# Substitutions in a minibinder against a GIY-YIG domain-containing protein

The target is a GIY-YIG domain-containing protein, or possibly one domain of it. Its binding site combines an exposed β-strand edge with a neighbouring helical surface rich in aromatic side chains.

Target sequence: MHYVYLIKSIHFPEIFYVGYTTNLEQRLKTHNKGGSTFTQEFRPWEPVVILCFADEKKAKEFEGYLKTQSGRAFAKKRFW

Starting minibinder, 77 residues: PLQKEEEEIKEKYGLPKPFSDNVFIIIGGKIFMALITFDGELLSEYIPPNATEEEIKRFEELLDIFRKEFKDFFGNQ

Structure prediction before any mutation:
Amino acid sequence: MHYVYLIKSIHFPEIFYVGYTTNLEQRLKTHNKGGSTFTQEFRPWEPVVILCFADEKKAKEFEGYLKTQSGRAFAKKRFW
Amino acid sequence: PLQKEEEEIKEKYGLPKPFSDNVFIIIGGKIFMALITFDGELLSEYIPPNATEEEIKRFEELLDIFRKEFKDFFGNQ
């Protein structure tokens, strides 16, 4: 399965991150343990929305959308 | 690894196994779920048994928003 996820910084509530993975539990654990420079700075994270796709192409297309300025505005307006 | 990750998420959140194209929305530490098509049709939804009326209203509001966004994004391709 192909996951597109939105996570929210617990301590910085205006900060969110959009990601893609085929290993959701491991990826979320990595973000909270400081596995990347950006997500390390704003940890801990909590999940807000998880999208589960059977089709990799559609998952990556929607992740790409959510990373655009328009997609980030949609996500921020609706979930924050 | 993919099969195990999927089972762990479904087990941790109490979800039925055969999903594709699902939306999981987390409200109040509870997992709401919907199965929607790429043209925005709602096929099924799952409301946790301990959900409050306010949480259900928010879930349905957000679900309608996702159905529209899916239709707009995928229907234009």
């Amino acid at each position: 399965m192909h996951y597109v996820y939105l996570i929210k910084s617990i301590h910085f509530p205006e900060i969110f991150y959009v990601g893609y993975t085929t290993n959701l539990e491991q990826r979320l654990k990595t973000h909270n343990k400081g596995g990347s420079t950006f997500t390390q700075e704003f940890r801990p994270w909590e999940p807000v929305v998880i999208l589960c796709f059977a089709d990799e192409k559609k998952a990556k297309e929607f992740e790409g959308y959510l990373k655009t300025q328009s997609g980030r505005a949609f996500a921020k307006k609706r979930f924050w | 690894p993919l099969q195990k990750e999927e089972e762990e998420i479904k087990e941790k959140y109490g979800l039925p196994k055969p999903f594709s194209d699902n939306v999981f929305i987390i409200i109040g530490g509870k997992i709401f779920m919907a199965l929607i098509t790429f043209d925005g049709e709602l096929l099924s939804e799952y409301i946790p048994p301990n959900a409050t009326e306010e949480e259900i209203k928010r879930f349905e509001e957000l679900l309608d928003i996702f159905r529209k966004e899916f239709k707009d994004f995928f229907g234009n391709q």

All structures and binding outcomes described here come from computation rather than measurement.

In the starting model, the binder's first strand pairs with the target's edge strand, and its second helix lies across the aromatic surface. Each mutant is made from, and compared with, the best design so far, called the template. Target residues are always labelled as such; all others belong to the binder.

1. I9→Y/N22→Y leaves predicted affinity about the same. Position 9, in the first helix, makes no lasting contact with the target as either residue. Position 22, in the first strand, keeps its backbone hydrogen bond to target C52, and the tyrosine adds packing against that cysteine to no evident benefit. The starting design remains the template.

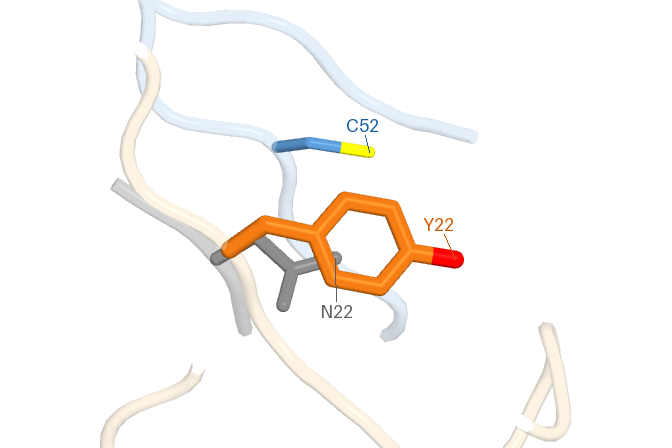
N22→Y beside target C52, with the old side chain in gray, the new one in orange and the target in blue. These views use one predicted model apiece and draw its polar contacts as dashes; the text counts only contacts that most of the models share.

2. F38→E/F70→A decreases predicted affinity. In the template, loop residue F38 rests on target F53 and K58, while F70 in the second helix meets target F53 and F62. The mutant cannot be placed reliably on the target. Loss of aromatic packing around target F53 is a plausible cause, although the two substitutions cannot be judged separately.

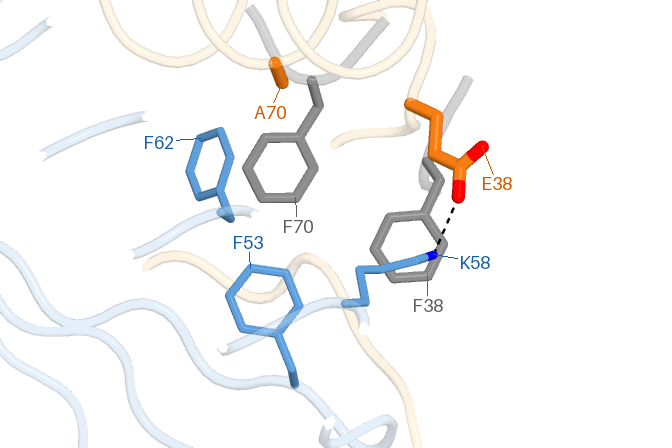
F38→E/F70→A with target F53, K58 and F62.

3. With V23→M, predicted affinity is essentially unchanged. Both side chains lie against target L51 from the first strand, suggesting room for a longer nonpolar residue but no reward for it. Elsewhere, R58 gains a hydrogen bond to the backbone of target R78. The template keeps valine.

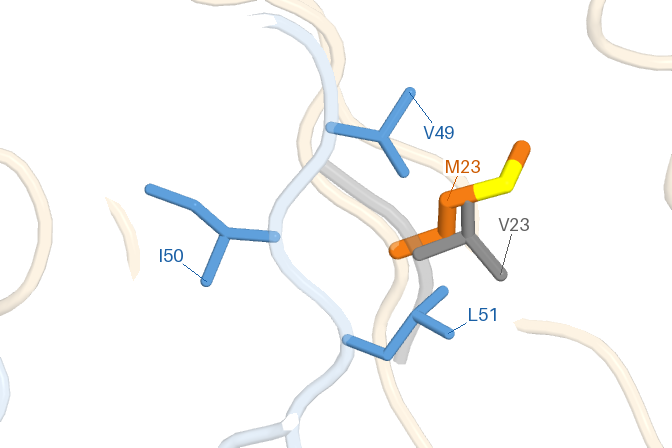
V23→M with target V49, I50 and L51.

4. Predicted affinity decreases sharply with F66→K/F73→V. Both phenylalanines project from the second helix, F66 onto target V49, L51, F62 and F79, and F73 onto target E61, F62 and Y65. No dependable model of the mutant complex emerges. Lysine would put a charge among nonpolar groups and valine would cover less surface than a ring, so either or both may be responsible.

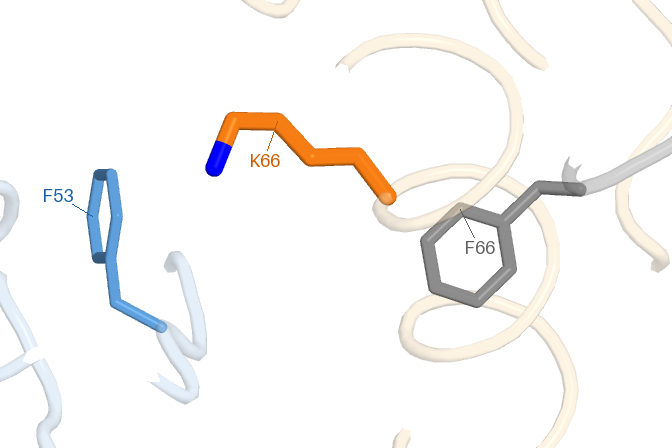
F66→K with target F53, the old binder superimposed on the new pose.

5. L2→Y has no appreciable effect on predicted affinity and is not kept. On this template, neither residue at the start of the first helix engages the target consistently, which probably explains the indifference.

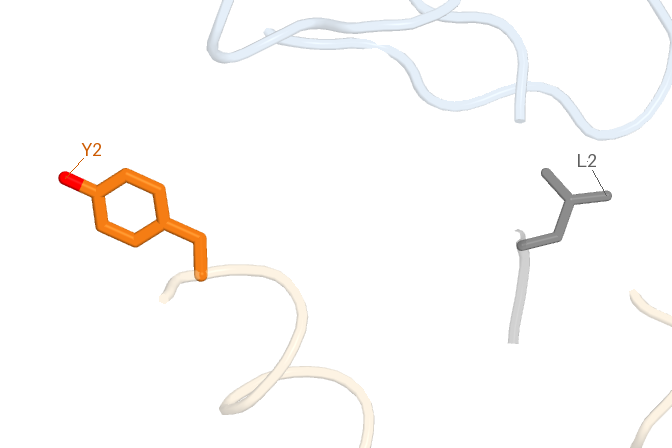
L2→Y, with the old binder superimposed on the new pose and no target residue near enough to draw.

6. F74→H causes a large decrease in predicted affinity. The binder's F74, late in the second helix, sits against target F53, K58 and F62, whereas the mutant has no well-defined binding geometry. Histidine retains a flat ring but is smaller and more polar, and so probably suits this largely nonpolar patch poorly.

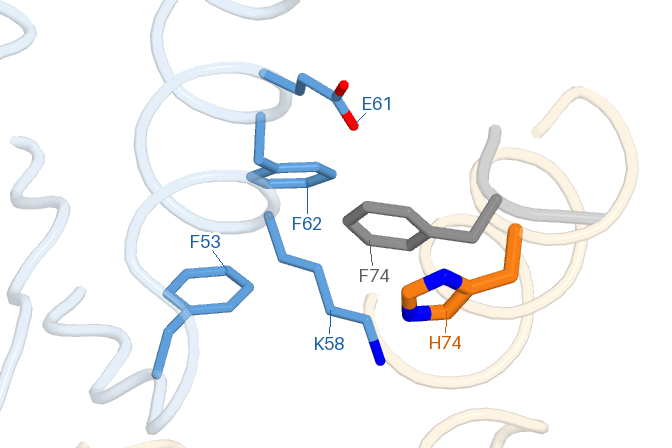
F74→H with target F53, K58, E61 and F62.

7. F74→M decreases predicted affinity, though less severely than histidine does. The complex is again too uncertain for new contacts to be assigned. Methionine may preserve some nonpolar contact with target F53, K58 and F62 while lacking the broad, rigid face of phenylalanine. F74 stays.

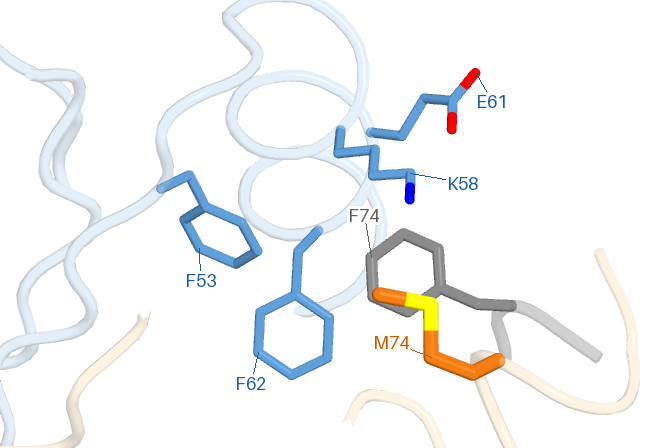
F74→M with target F53, K58, E61 and F62.

8. For E8→K, predicted affinity holds steady. Position 8 in the first helix has no persistent target contact with either charge. Elsewhere, I26 picks up packing against target I50 and R58 bonds to the backbone of target R78, but these bring no clear advantage, and the template is unchanged.

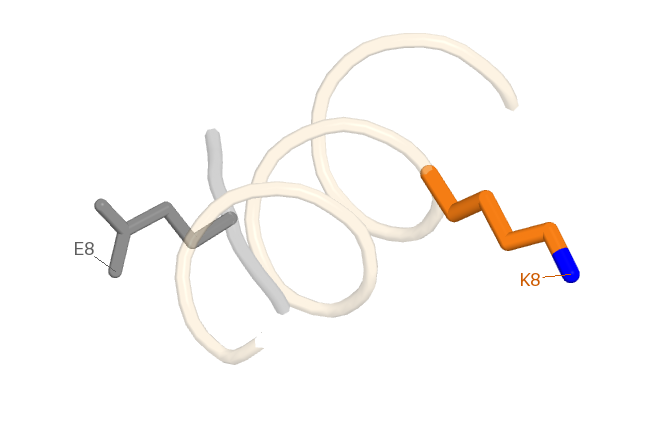
E8→K, with the old binder superimposed on the new pose and no target residue near enough to draw.

9. D21→A greatly increases predicted affinity. In the first strand, aspartate forms a hydrogen bond to the backbone of target A54; alanine instead packs against target F53. The binder also shifts, bringing its first helix into play: L2 meets target I50, Q3 bonds to the backbone of target E25, and K10 lies against target C52. Meanwhile, F66 loses contact with target F62, and F70 with target F53. A likely interpretation is that a methyl group sits beside the aromatic ring more easily than a carboxylate, which is costly to remove from water, and allows a better overall fit. This mutant becomes the template.

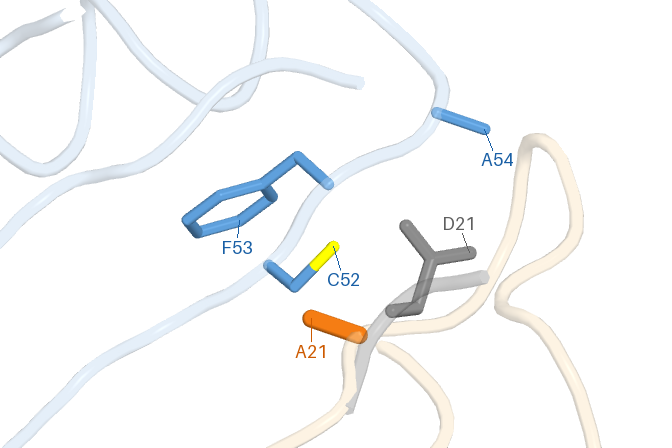
D21→A with target C52, F53 and A54.

10. Predicted affinity increases with K10→M/I65→A. In the first helix, methionine keeps the contact with target C52 but gives up lysine's hydrogen bond to target Y3. In the second, alanine still touches target R78 but no longer reaches target F74. Q3 trades packing on target E25 for packing on target Y3 and L24 and a hydrogen bond to the latter's backbone, while E6 loses its contacts with target Y3. An uncharged side chain may suit the cysteine's surroundings better, but neither substitution is tested alone. Both are carried forward.

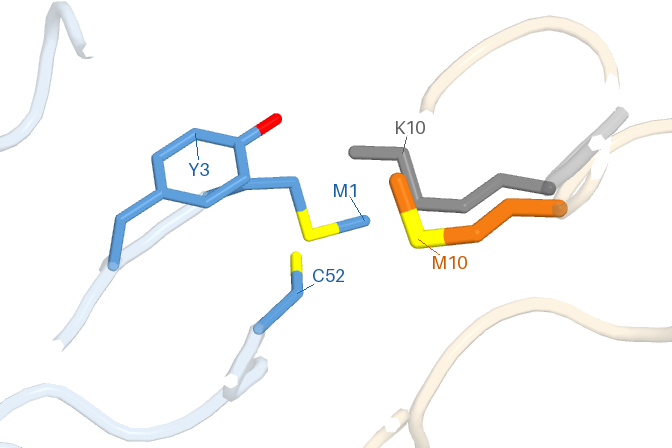
K10→M with target M1, Y3 and C52.

11. E6→L increases predicted affinity further. Glutamate in the first helix only grazes target I50, whereas leucine packs against it, and I26 gains side-chain contact with target V48. Replacing a charge with a branched hydrocarbon probably extends the nonpolar cover over the target's edge strand. L6 joins the template.

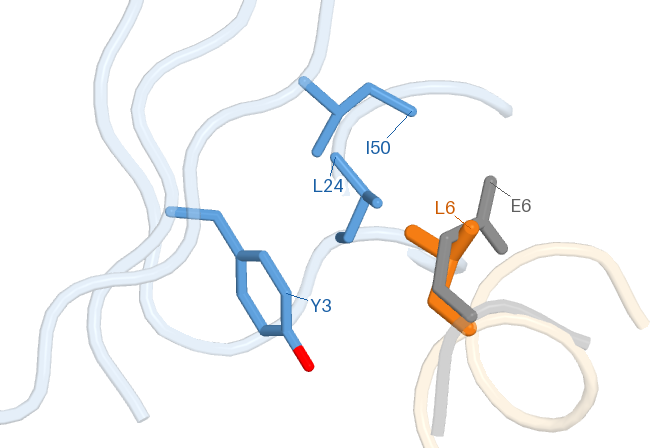
E6→L with target Y3, L24 and I50.

12. R58→Y makes little difference to predicted affinity. From the second helix, both arginine and tyrosine form a hydrogen bond to the backbone of target R78, so the positive charge appears dispensable. The template retains arginine.

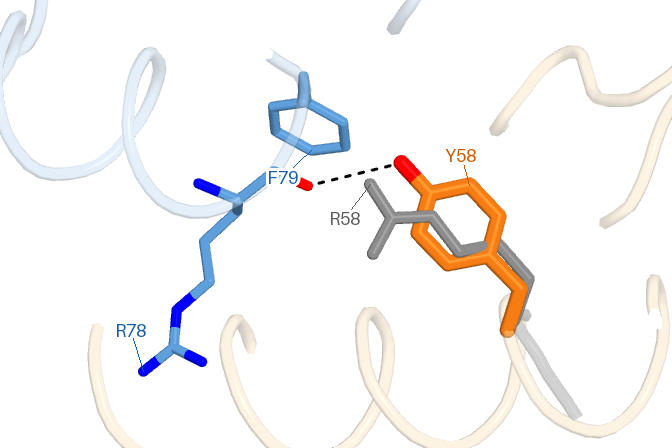
R58→Y with target R78 and F79.

13. A large decrease in predicted affinity follows F38→Q/E69→P. In the loop, glutamine loses the packing on target F53 and only brushes target K58. Proline still lies against target Y65 and F74 but lacks glutamate's hydrogen bond to that tyrosine. Elsewhere, F66 replaces F70 on target L51, F70 regains target F53, and the L2 backbone bonds to target E25. The missing ring, the lost hydrogen bond and strain from proline within the second helix could all contribute.

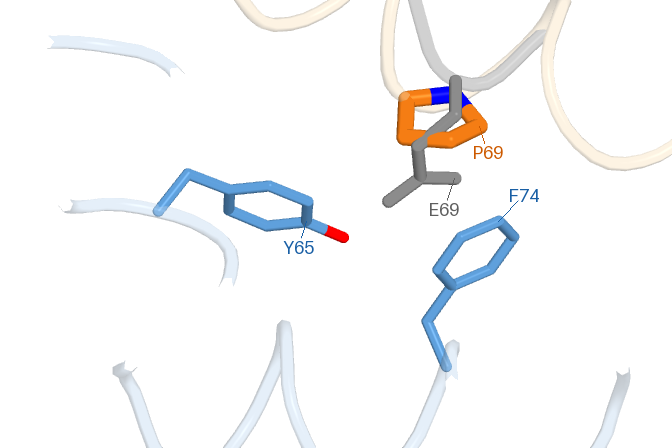
E69→P with target Y65 and F74.

14. Predicted affinity stays level with S44→K, which is not adopted. Neither serine nor lysine at this third-strand position holds a contact with the target, consistent with a site outside the interface.

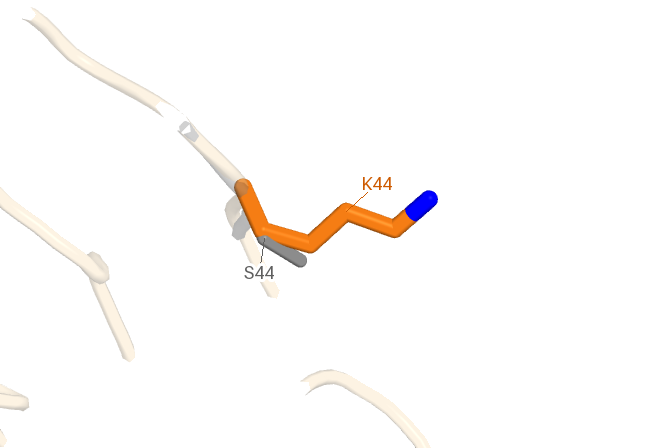
S44→K, with no target residue near enough to draw.

15. Q3→E/L42→V leaves predicted affinity much as it was. Glutamate preserves glutamine's packing on target Y3 and L24 and its hydrogen bonds to the backbone of target L24 and E25. Its own backbone adds a bond to target E25, perhaps offset by the closeness of the two negative charges. Loop position 42 has no stable target contact before or after. Neither substitution is kept.

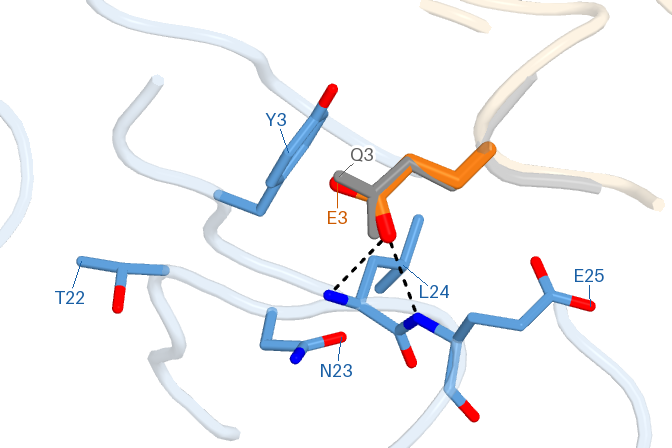
Q3→E with target Y3, L24 and E25.

16. N22→M decreases predicted affinity. The backbone hydrogen bond to target C52 survives, but Q3 moves its packing from target L24 to target E25, and loop residue P16 loses contact with target A54. Because tyrosine is tolerated here on the starting template, bulk alone is an unlikely cause, and the local contacts do not explain the result.

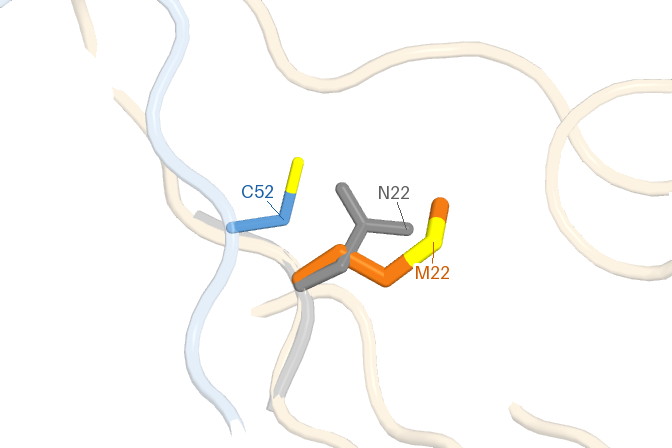
N22→M with target C52.

17. With Q3→E/K17→T, predicted affinity shows no clear change. Glutamate again keeps glutamine's contacts with target Y3, L24 and E25, despite the like charge on the last. Loop position 17 only skims target A54 as either lysine or threonine. The template stands.

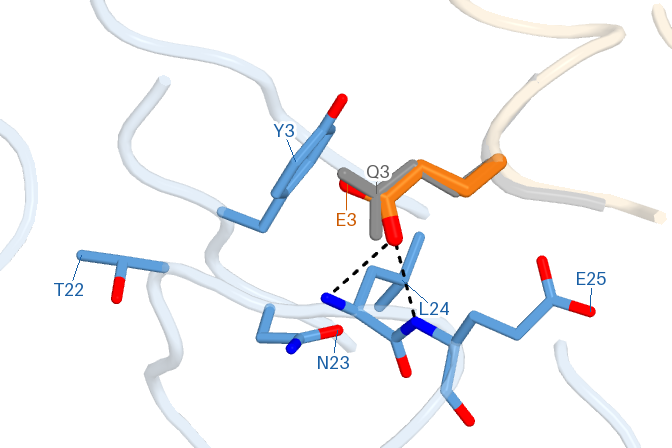
Q3→E with target Y3, L24 and E25.

18. F74→D decreases predicted affinity. On this template, phenylalanine packs against target K58 and F62. Aspartate replaces those contacts with a salt bridge to target K58, and the L2 backbone gains a hydrogen bond to target E25. The ion pair apparently fails to make up for the lost packing, in keeping with the preference for phenylalanine over histidine and methionine.

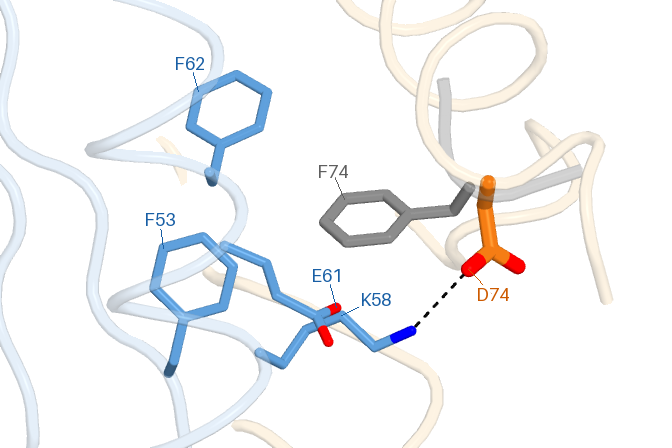
F74→D with target F53, K58, E61 and F62.

The best design overall is mutant 11, which carries E6→L/K10→M/D21→A/I65→A. Its predicted affinity is far higher than that of the starting design, and its interface is modelled with confidence.

Final sequence: PLQKELEEIMEKYGLPKPFSANVFIIIGGKIFMALITFDGELLSEYIPPNATEEEIKRFEELLDAFRKEFKDFFGNQ

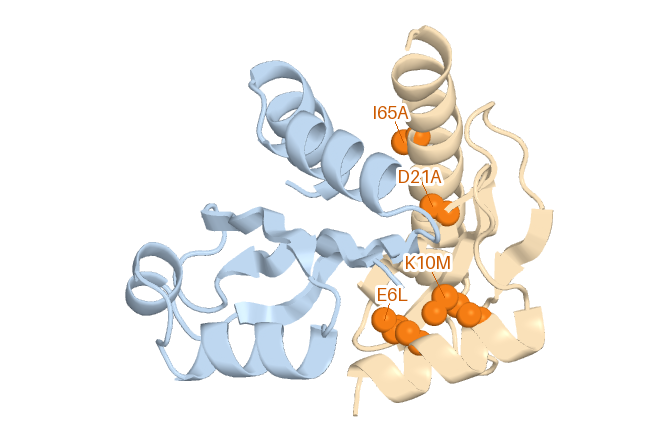
The final complex, with the target in pale blue, the binder in pale orange and side chains that differ from the start as orange spheres.

Against this target, the predictions favor a binder strand that pairs with the exposed edge, through backbone hydrogen bonds from N22, F24 and I26 to target C52, I50 and V48, respectively. They also favor nonpolar side chains around that pairing: alanine rather than aspartate at position 21 against target F53, valine or methionine at 23 against target L51, and leucine rather than glutamate at 6 against target I50. M10 and A65 are supported only as a pair. Polar contacts at the rim are more permissive, accepting glutamine or glutamate at 3 and arginine or tyrosine at 58.

On the target's aromatic surface, the predictions favor keeping the binder's F38, F66, F70, F73 and F74, with E69 hydrogen-bonded to target Y65. The evidence is most direct for position 74, since the others are changed only in pairs. The changes to avoid are methionine at 22, probably proline within the second helix, and smaller, polar or charged replacements in the phenylalanine cluster, even where a salt bridge can form.